# Nanobody variants against a bacterial DUF2442 domain-containing protein

Target, a bacterial DUF2442 domain-containing protein: MRLVRIREARPLNDYRVQLTLTDGRVVERDLVPLLAGPVFEEIRNDEARFREMRVEGGTLVWPTGADLCPDVLIWGGLPPSDAASDAA

Starting nanobody, numbered sequentially rather than by an antibody scheme: QWQLVESGGGLVQAGGSLRLSCTASGFTGKIYASGWYRQTAGNEREWVAQINIYGYTLYADSVKGRFTISRDNAKNTVYLQMNSLKPEDTAVYYCATEVERSRRFHKYWGQGTPVTVSS

Modelled complex:
Amino acid sequence: MRLVRIREARPLNDYRVQLTLTDGRVVERDLVPLLAGPVFEEIRNDEARFREMRVEGGTLVWPTGADLCPDVLIWGGLPPSDAASDAA
Amino acid sequence: QWQLVESGGGLVQAGGSLRLSCTASGFTGKIYASGWYRQTAGNEREWVAQINIYGYTLYADSVKGRFTISRDNAKNTVYLQMNSLKPEDTAVYYCATEVERSRRFHKYWGQGTPVTVSS
Repeated sequence: MRLVRIREARPLNDYRVQLTLTDGRVVERDLVPLLAGPVFEEIRNDEARFREMRVEGGTLVWPTGADLCPDVLIWGGLPPSDAASDAA
Repeated sequence: QWQLVESGGGLVQAGGSLRLSCTASGFTGKIYASGWYRQTAGNEREWVAQINIYGYTLYADSVKGRFTISRDNAKNTVYLQMNSLKPEDTAVYYCATEVERSRRFHKYWGQGTPVTVSS
């Protein structure tokens, strides 16, 4: 149960993705908040590059070498806000 | 106005170590990612390492296992620990910090800190 991973990913419009999970669920995620950082610069500025995503090792990987944390993708985590309780 | 303040560069022998620092002085918003680039003369700036708001780290293949990026949120400071340095790591290292506004990321750069690795 603990090892839910991404089985399949289908890129959608506007940097969204449909994920098929190993437990059978299908979820949709907005990836914009996750595409921060130098490694994602080409990806977030070019939807054609965004659409090159593949599933490797149970998460999303791009040909640039970028990947995303599977737990944030699967469980729908959002970036911490300044109003969040204790941790950044 | 806030600024990125870099430190820690310099001259070091091959096999040595340096720790670079980058502080977002005066910043009060949310930093969605911080990272390091490096540039040699006549070449494009090359991504080296990044850390996102969740603490997830990524590295260029050329530095994996030798460099470690980390963050101290209380100080708004990002570090790059560079171990087992090689002459090919010689470059100007740039800190970059990204802030999200209206579904767009705005990148802010430090001025660069030179690192020279002598053989």

All structures and binding outcomes described here were computed, and none was measured in an experiment.

## 1. Q50W

The first mutant, Q50W in CDR2, was predicted to impair binding relative to the starting sequence. Q50 had hydrogen-bonded to the backbone of target A36 and V39 while resting against G37, P38 and V39. With tryptophan there, the nanobody could not be placed reliably. A large, rigid ring probably could not reproduce the bonds of a slender amide so close to the target's main chain. The starting sequence remained the parent sequence.

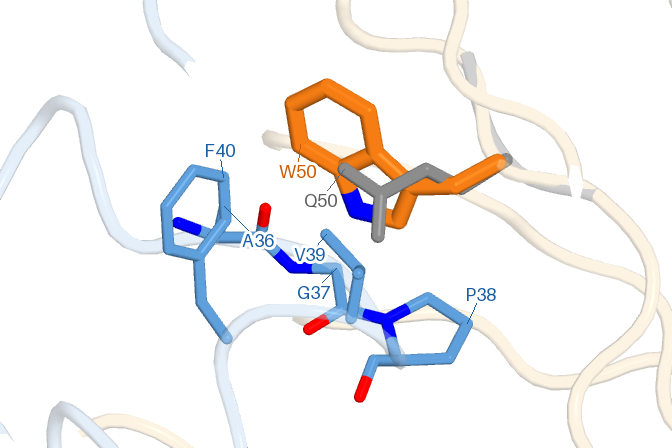
Q50W laid onto the parent's pose, with the old side chain in gray, the new one in orange and target residues A36 to F40 in blue. Only one of the repeated predictions is pictured each time, with dashes for its possible hydrogen bonds; a bond that most other predictions lack is treated as absent in the text.

## 2. E98D

E98D, in CDR3, was also predicted to impair binding and was dropped. E98 had formed a salt bridge with target R44 and a hydrogen bond to the backbone of target G37. Aspartate kept the charge but was one methylene shorter, and the mutant's position on the target was uncertain. Serving both partners may have required glutamate's full reach.

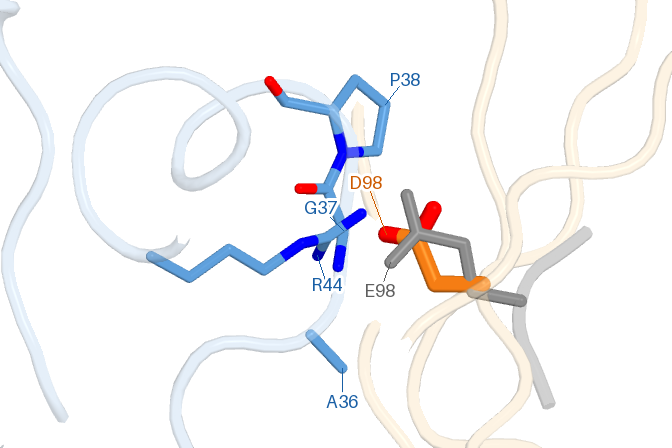
E98D laid onto the parent's pose, beside target A36, G37, P38 and R44.

## 3. R103H

Predicted binding was impaired by R103H in CDR3, so arginine stayed. R103 had made salt bridges with target D14 and D30, hydrogen-bonded to the D14 backbone and leaned on target V32. The mutant gave no dependable model of the complex. Histidine, shorter and mostly uncharged at neutral pH, was presumably a poor partner for two carboxylates.

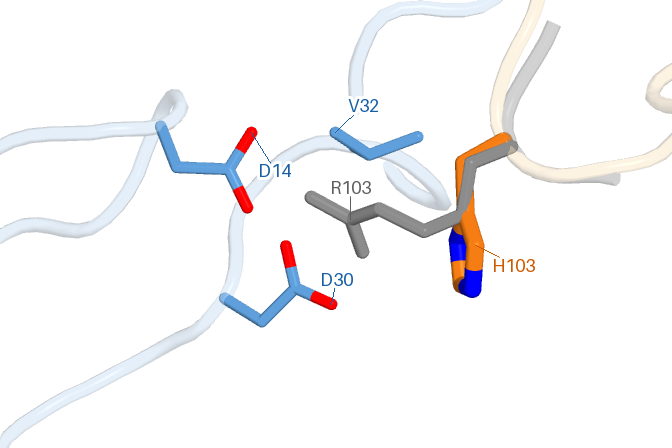
R103H laid onto the parent's pose, with target D14, D30 and V32.

## 4. Y54F

The CDR2 mutation Y54F was predicted to impair binding and was not kept. Y54 had lain against target L34, V72 and L78, whereas the mutant could not be positioned with confidence. Phenylalanine lacked only the hydroxyl, and Y54 had made no hydrogen bond to the target in this parent sequence, so the contacts did not explain the result.

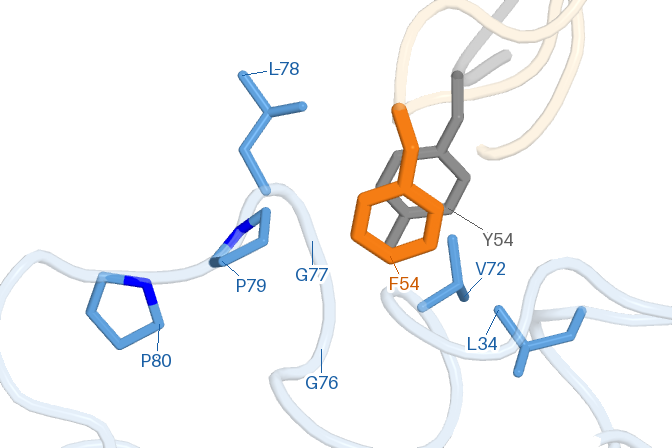
Y54F among target L34, V72 and G76 to P80.

## 5. Q50F

Q50F impaired binding in the prediction, leaving the parent sequence unchanged. As with tryptophan, no trustworthy arrangement of the two proteins emerged. The phenylalanine side chain had no polar atoms with which to replace the bonds to target A36 and V39. Together, the two aromatic mutants suggested that bulk was no substitute for hydrogen bonding here.

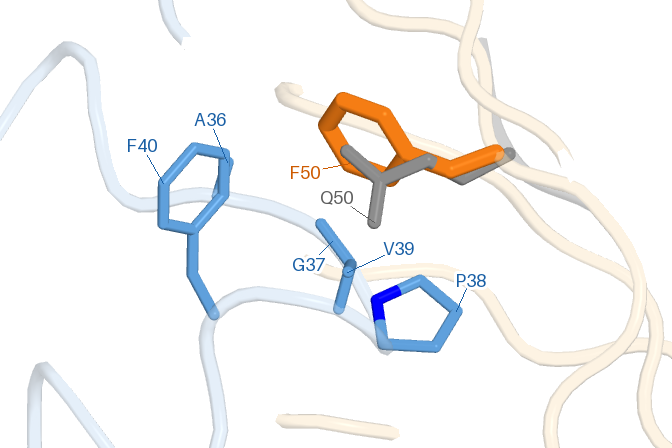
Q50F laid onto the parent's pose, next to target A36 to F40.

## 6. I53W

I53W, in CDR2, was predicted to improve binding. Isoleucine had only grazed target A88. Tryptophan hydrogen-bonded to the backbone of target P33 and spread across L34, G77, L78, P79 and P80. Elsewhere, binder Y54 gained contact with target C69, and binder L58 with target F40.

The indole seemed well matched to this patch, offering a broad face for leucines and prolines and an NH for a backbone carbonyl. Unlike at position 50, it replaced a residue that had been doing little. This mutant became the parent sequence.

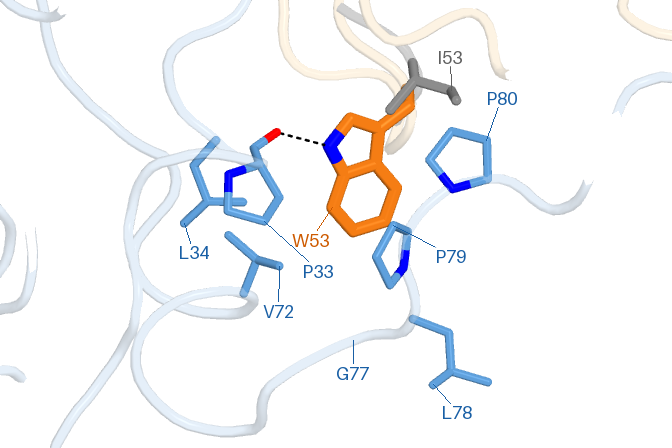
I53W with target P33, L34, V72 and G77 to P80.

## 7. R103H

On the parent sequence carrying W53, R103H was again predicted to impair binding and was set aside. Arginine had still bridged target D14 and D30, and histidine again left the binding mode unresolved. The added packing in CDR2 apparently could not compensate for losing these charge pairs in CDR3.

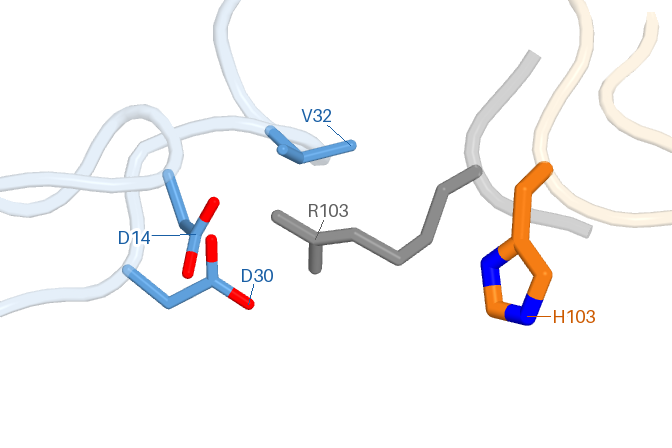
R103H near target D14, D30 and V32.

## 8. Q50F

Repeated on the same parent sequence, Q50F was predicted to impair binding severely. Q50 had retained its bonds to the backbone of target A36 and V39, and without it there was once more no convincing placement. Glutamine stayed, its grip on the main chain seemingly no less important with W53 present.

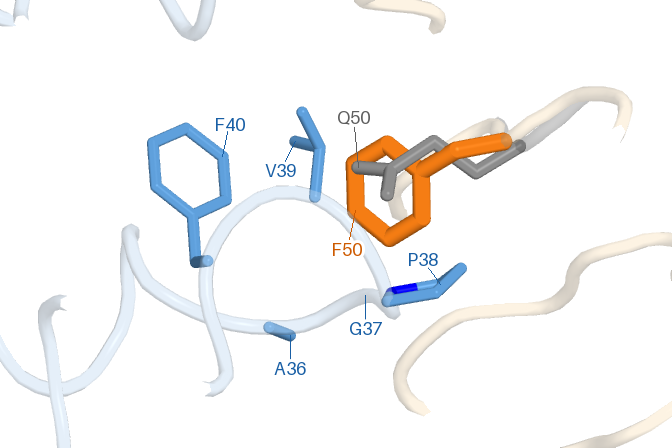
Q50F laid onto the pose of the W53 parent, with target A36 to F40.

## 9. L58Y

L58Y, in CDR2, was predicted to improve binding greatly. Leucine had touched target V39 and F40, and tyrosine preserved both contacts while adding a hydrogen bond to the backbone of target D67. Further backbone bonds appeared, from binder N52 to target A36 and from binder Y54 to target L34. Binder Y56 stopped packing against D67, though it still hydrogen-bonded to it.

The ring probably took over leucine's nonpolar role while the hydroxyl reached a new partner, and the neighboring bonds may have added to the gain. L58Y joined I53W in the parent sequence.

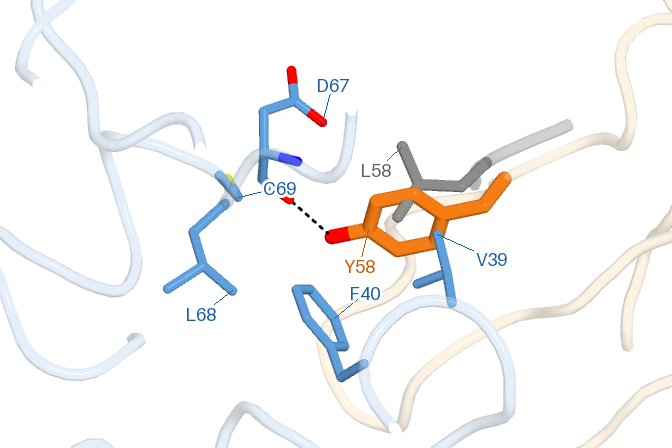
L58Y with target V39, F40, D67, L68 and C69.

## 10. Y54F

In this background, Y54F left predicted binding essentially unchanged. Phenylalanine lost the hydrogen bond to the backbone of target L34 but kept the contacts with L34, C69 and V72. The ring therefore appeared to matter more than the hydroxyl here. The same mutation had been unfavorable in mutant 4, so perhaps the better-anchored interface tolerated it more easily. With no gain from the change, the parent sequence kept Y54.

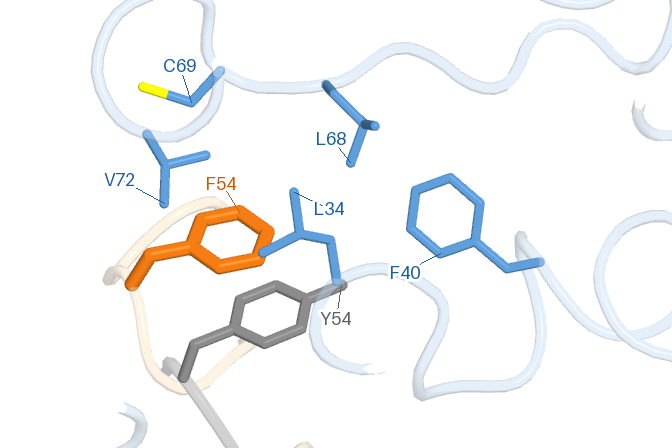
Y54F with target L34, F40, L68, C69 and V72.

## 11. K107N

The CDR3 mutation K107N sharply impaired predicted binding and was discarded. Lysine had formed a salt bridge with target E41, whereas the shorter, neutral asparagine made no lasting contact with the target. New contacts from binder Y32 to target S81 and from binder Y56 to target D67 did not offset the loss. The lysine's charge may have been especially useful because the binder also brought its own acidic E98 to this region.

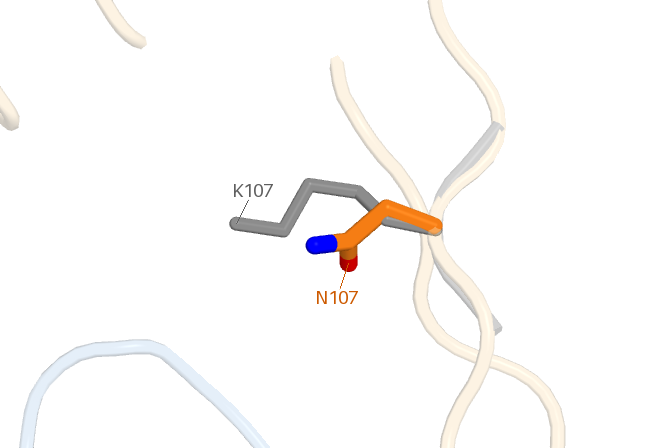
K107N, with the parent binder laid onto the mutant's pose.

## 12. Y56S/E100L

The double mutant Y56S/E100L was predicted to improve binding. In CDR2, Y56 had hydrogen-bonded to target D67 and rested on L68 and C69. Serine only brushed C69, and binder Y54 lost its own contact with that residue. In CDR3, E100 had lacked a steady partner, while leucine settled against target V32 and P33.

The new hydrophobic contact plausibly outweighed what was given up at position 56, but neither mutation was tested alone, so neither could be credited separately. Both entered the parent sequence.

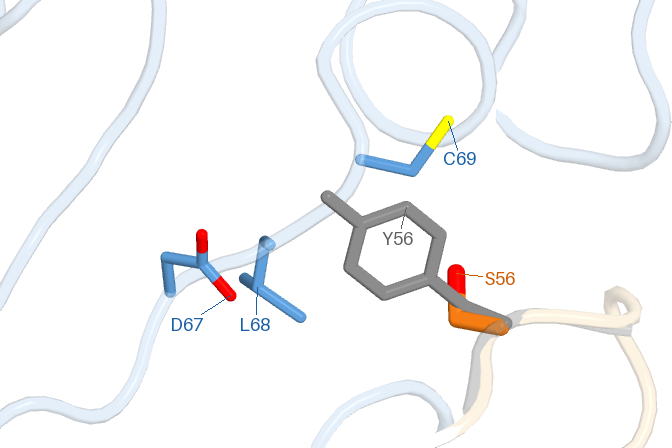
The Y56S mutation beside target D67, L68 and C69.

## 13. N52L

N52L, in CDR2, was expected from the modelling to impair binding, and asparagine was retained. N52 had hydrogen-bonded to the backbone of target A36, while leucine made only packing contacts with A36 and F40. As at position 50, a nonpolar side chain seemed a poor trade for a polar one that satisfied the target's main chain.

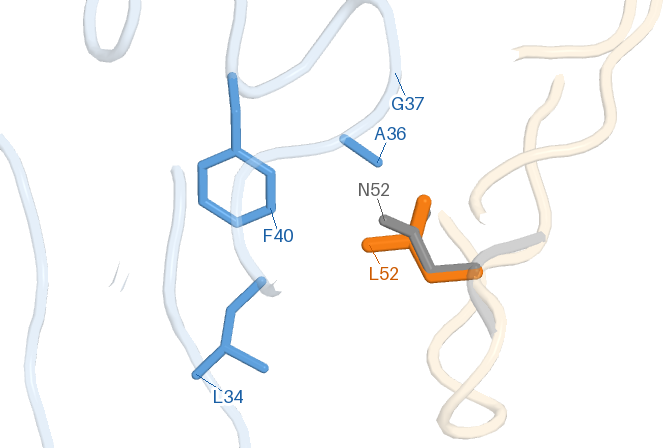
N52L with target L34, A36, G37 and F40, the parent binder laid onto the mutant's pose.

## 14. Y54V/F105L

Y54V/F105L was predicted to impair binding heavily and was not carried forward. Y54 had contacted target L34 and V72 and bonded to the L34 backbone. F105, in CDR3, had covered target V32, P33, L35, A36 and R44. The modelled complex was too uncertain for new contacts to be read. Replacing two aromatic rings with smaller side chains probably left both patches underfilled, although the effects could not be separated.

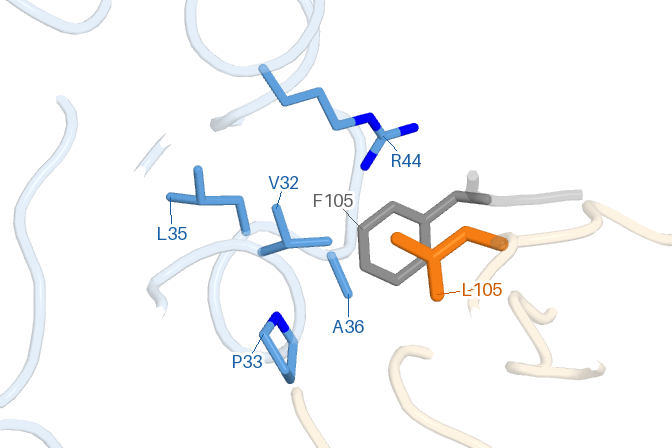
The F105L mutation laid onto the parent's pose, with target V32, P33, L35, A36 and R44.

## 15. F105D

F105D impaired computed binding, so the parent sequence stood. Aspartate lost phenylalanine's contacts with target V32 and P33 and only skimmed L35, A36 and R44. Binder L100 also lost touch with target P33. Binder W53 regained target P79 and P80, and binder E98 no longer sat close to the like-charged target E41, but these shifts were not enough. Despite the nearby R44, the site appeared to prefer a broad nonpolar face to a small negative group.

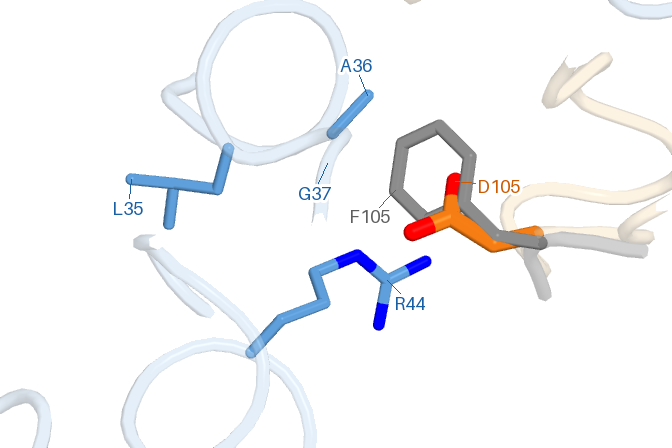
F105D with target L35, A36, G37 and R44, the parent binder laid onto the mutant's pose.

## 16. Y32I/Y54V

Y32I/Y54V was predicted to impair binding markedly, and neither mutation was kept. In CDR1, Y32 had touched target P33, whereas isoleucine touched A36 instead. V54 still reached target V72 but lost tyrosine's packing and hydrogen bond with L34. The bond from binder N52 to target A36 also disappeared, as did the contact of binder F105 with target P33, while binder W53 picked up target P79. Both mutants containing Y54V fared poorly, hinting that valine was too small, but it was never tested alone.

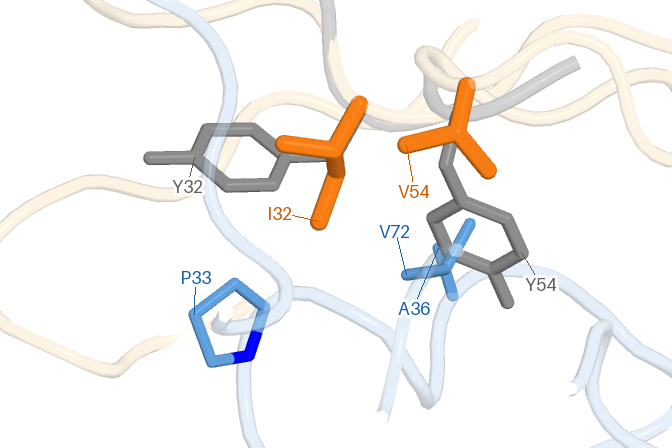
Y32I/Y54V with target P33, A36 and V72, the parent binder laid onto the mutant's pose.

## The final sequence and the target's preferences

The best design overall was mutant 12, which carried I53W/Y56S/L58Y/E100L. Its interface was modelled with confidence, and its predicted binding was far better than that of the starting nanobody.

Final sequence: QWQLVESGGGLVQAGGSLRLSCTASGFTGKIYASGWYRQTAGNEREWVAQINWYGSTYYADSVKGRFTISRDNAKNTVYLQMNSLKPEDTAVYYCATEVLRSRRFHKYWGQGTPVTVSS

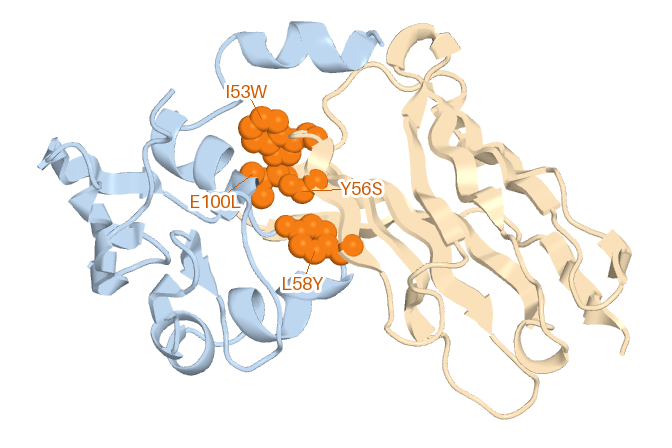
The whole final complex, with the target in pale blue, the binder in pale orange and the side chains that differ from the start as orange spheres.

The predictions favored a binder that hydrogen-bonded to the target's backbone from P33 to V39. Binder Q50, N52 and E98 supplied polar groups of suitable reach, and W53 and Y54 added bonds along the same stretch.

Around those bonds, the models favored large side chains on nonpolar surface: W53 over target L34, V72, G77 and L78, an aromatic ring at 54 against L34 and V72, and F105 across V32, P33, L35 and A36. Tyrosine at 58 combined packing on target V39 and F40 with a bond to the D67 backbone. L100, against target V32 and P33, was favored in combination with S56. Charge pairs completed the interface, with binder R103 meeting target D14 and D30, binder E98 meeting target R44, and binder K107 meeting target E41.

The predictions argued against aromatic residues at 50, leucine at 52, a shorter acid at 98, loss of the positive charge at 103 or 107, and aspartate at 105. Less certainly, because the evidence came from double mutants, they also disfavored smaller aliphatic residues in place of the rings at 32, 54 and 105.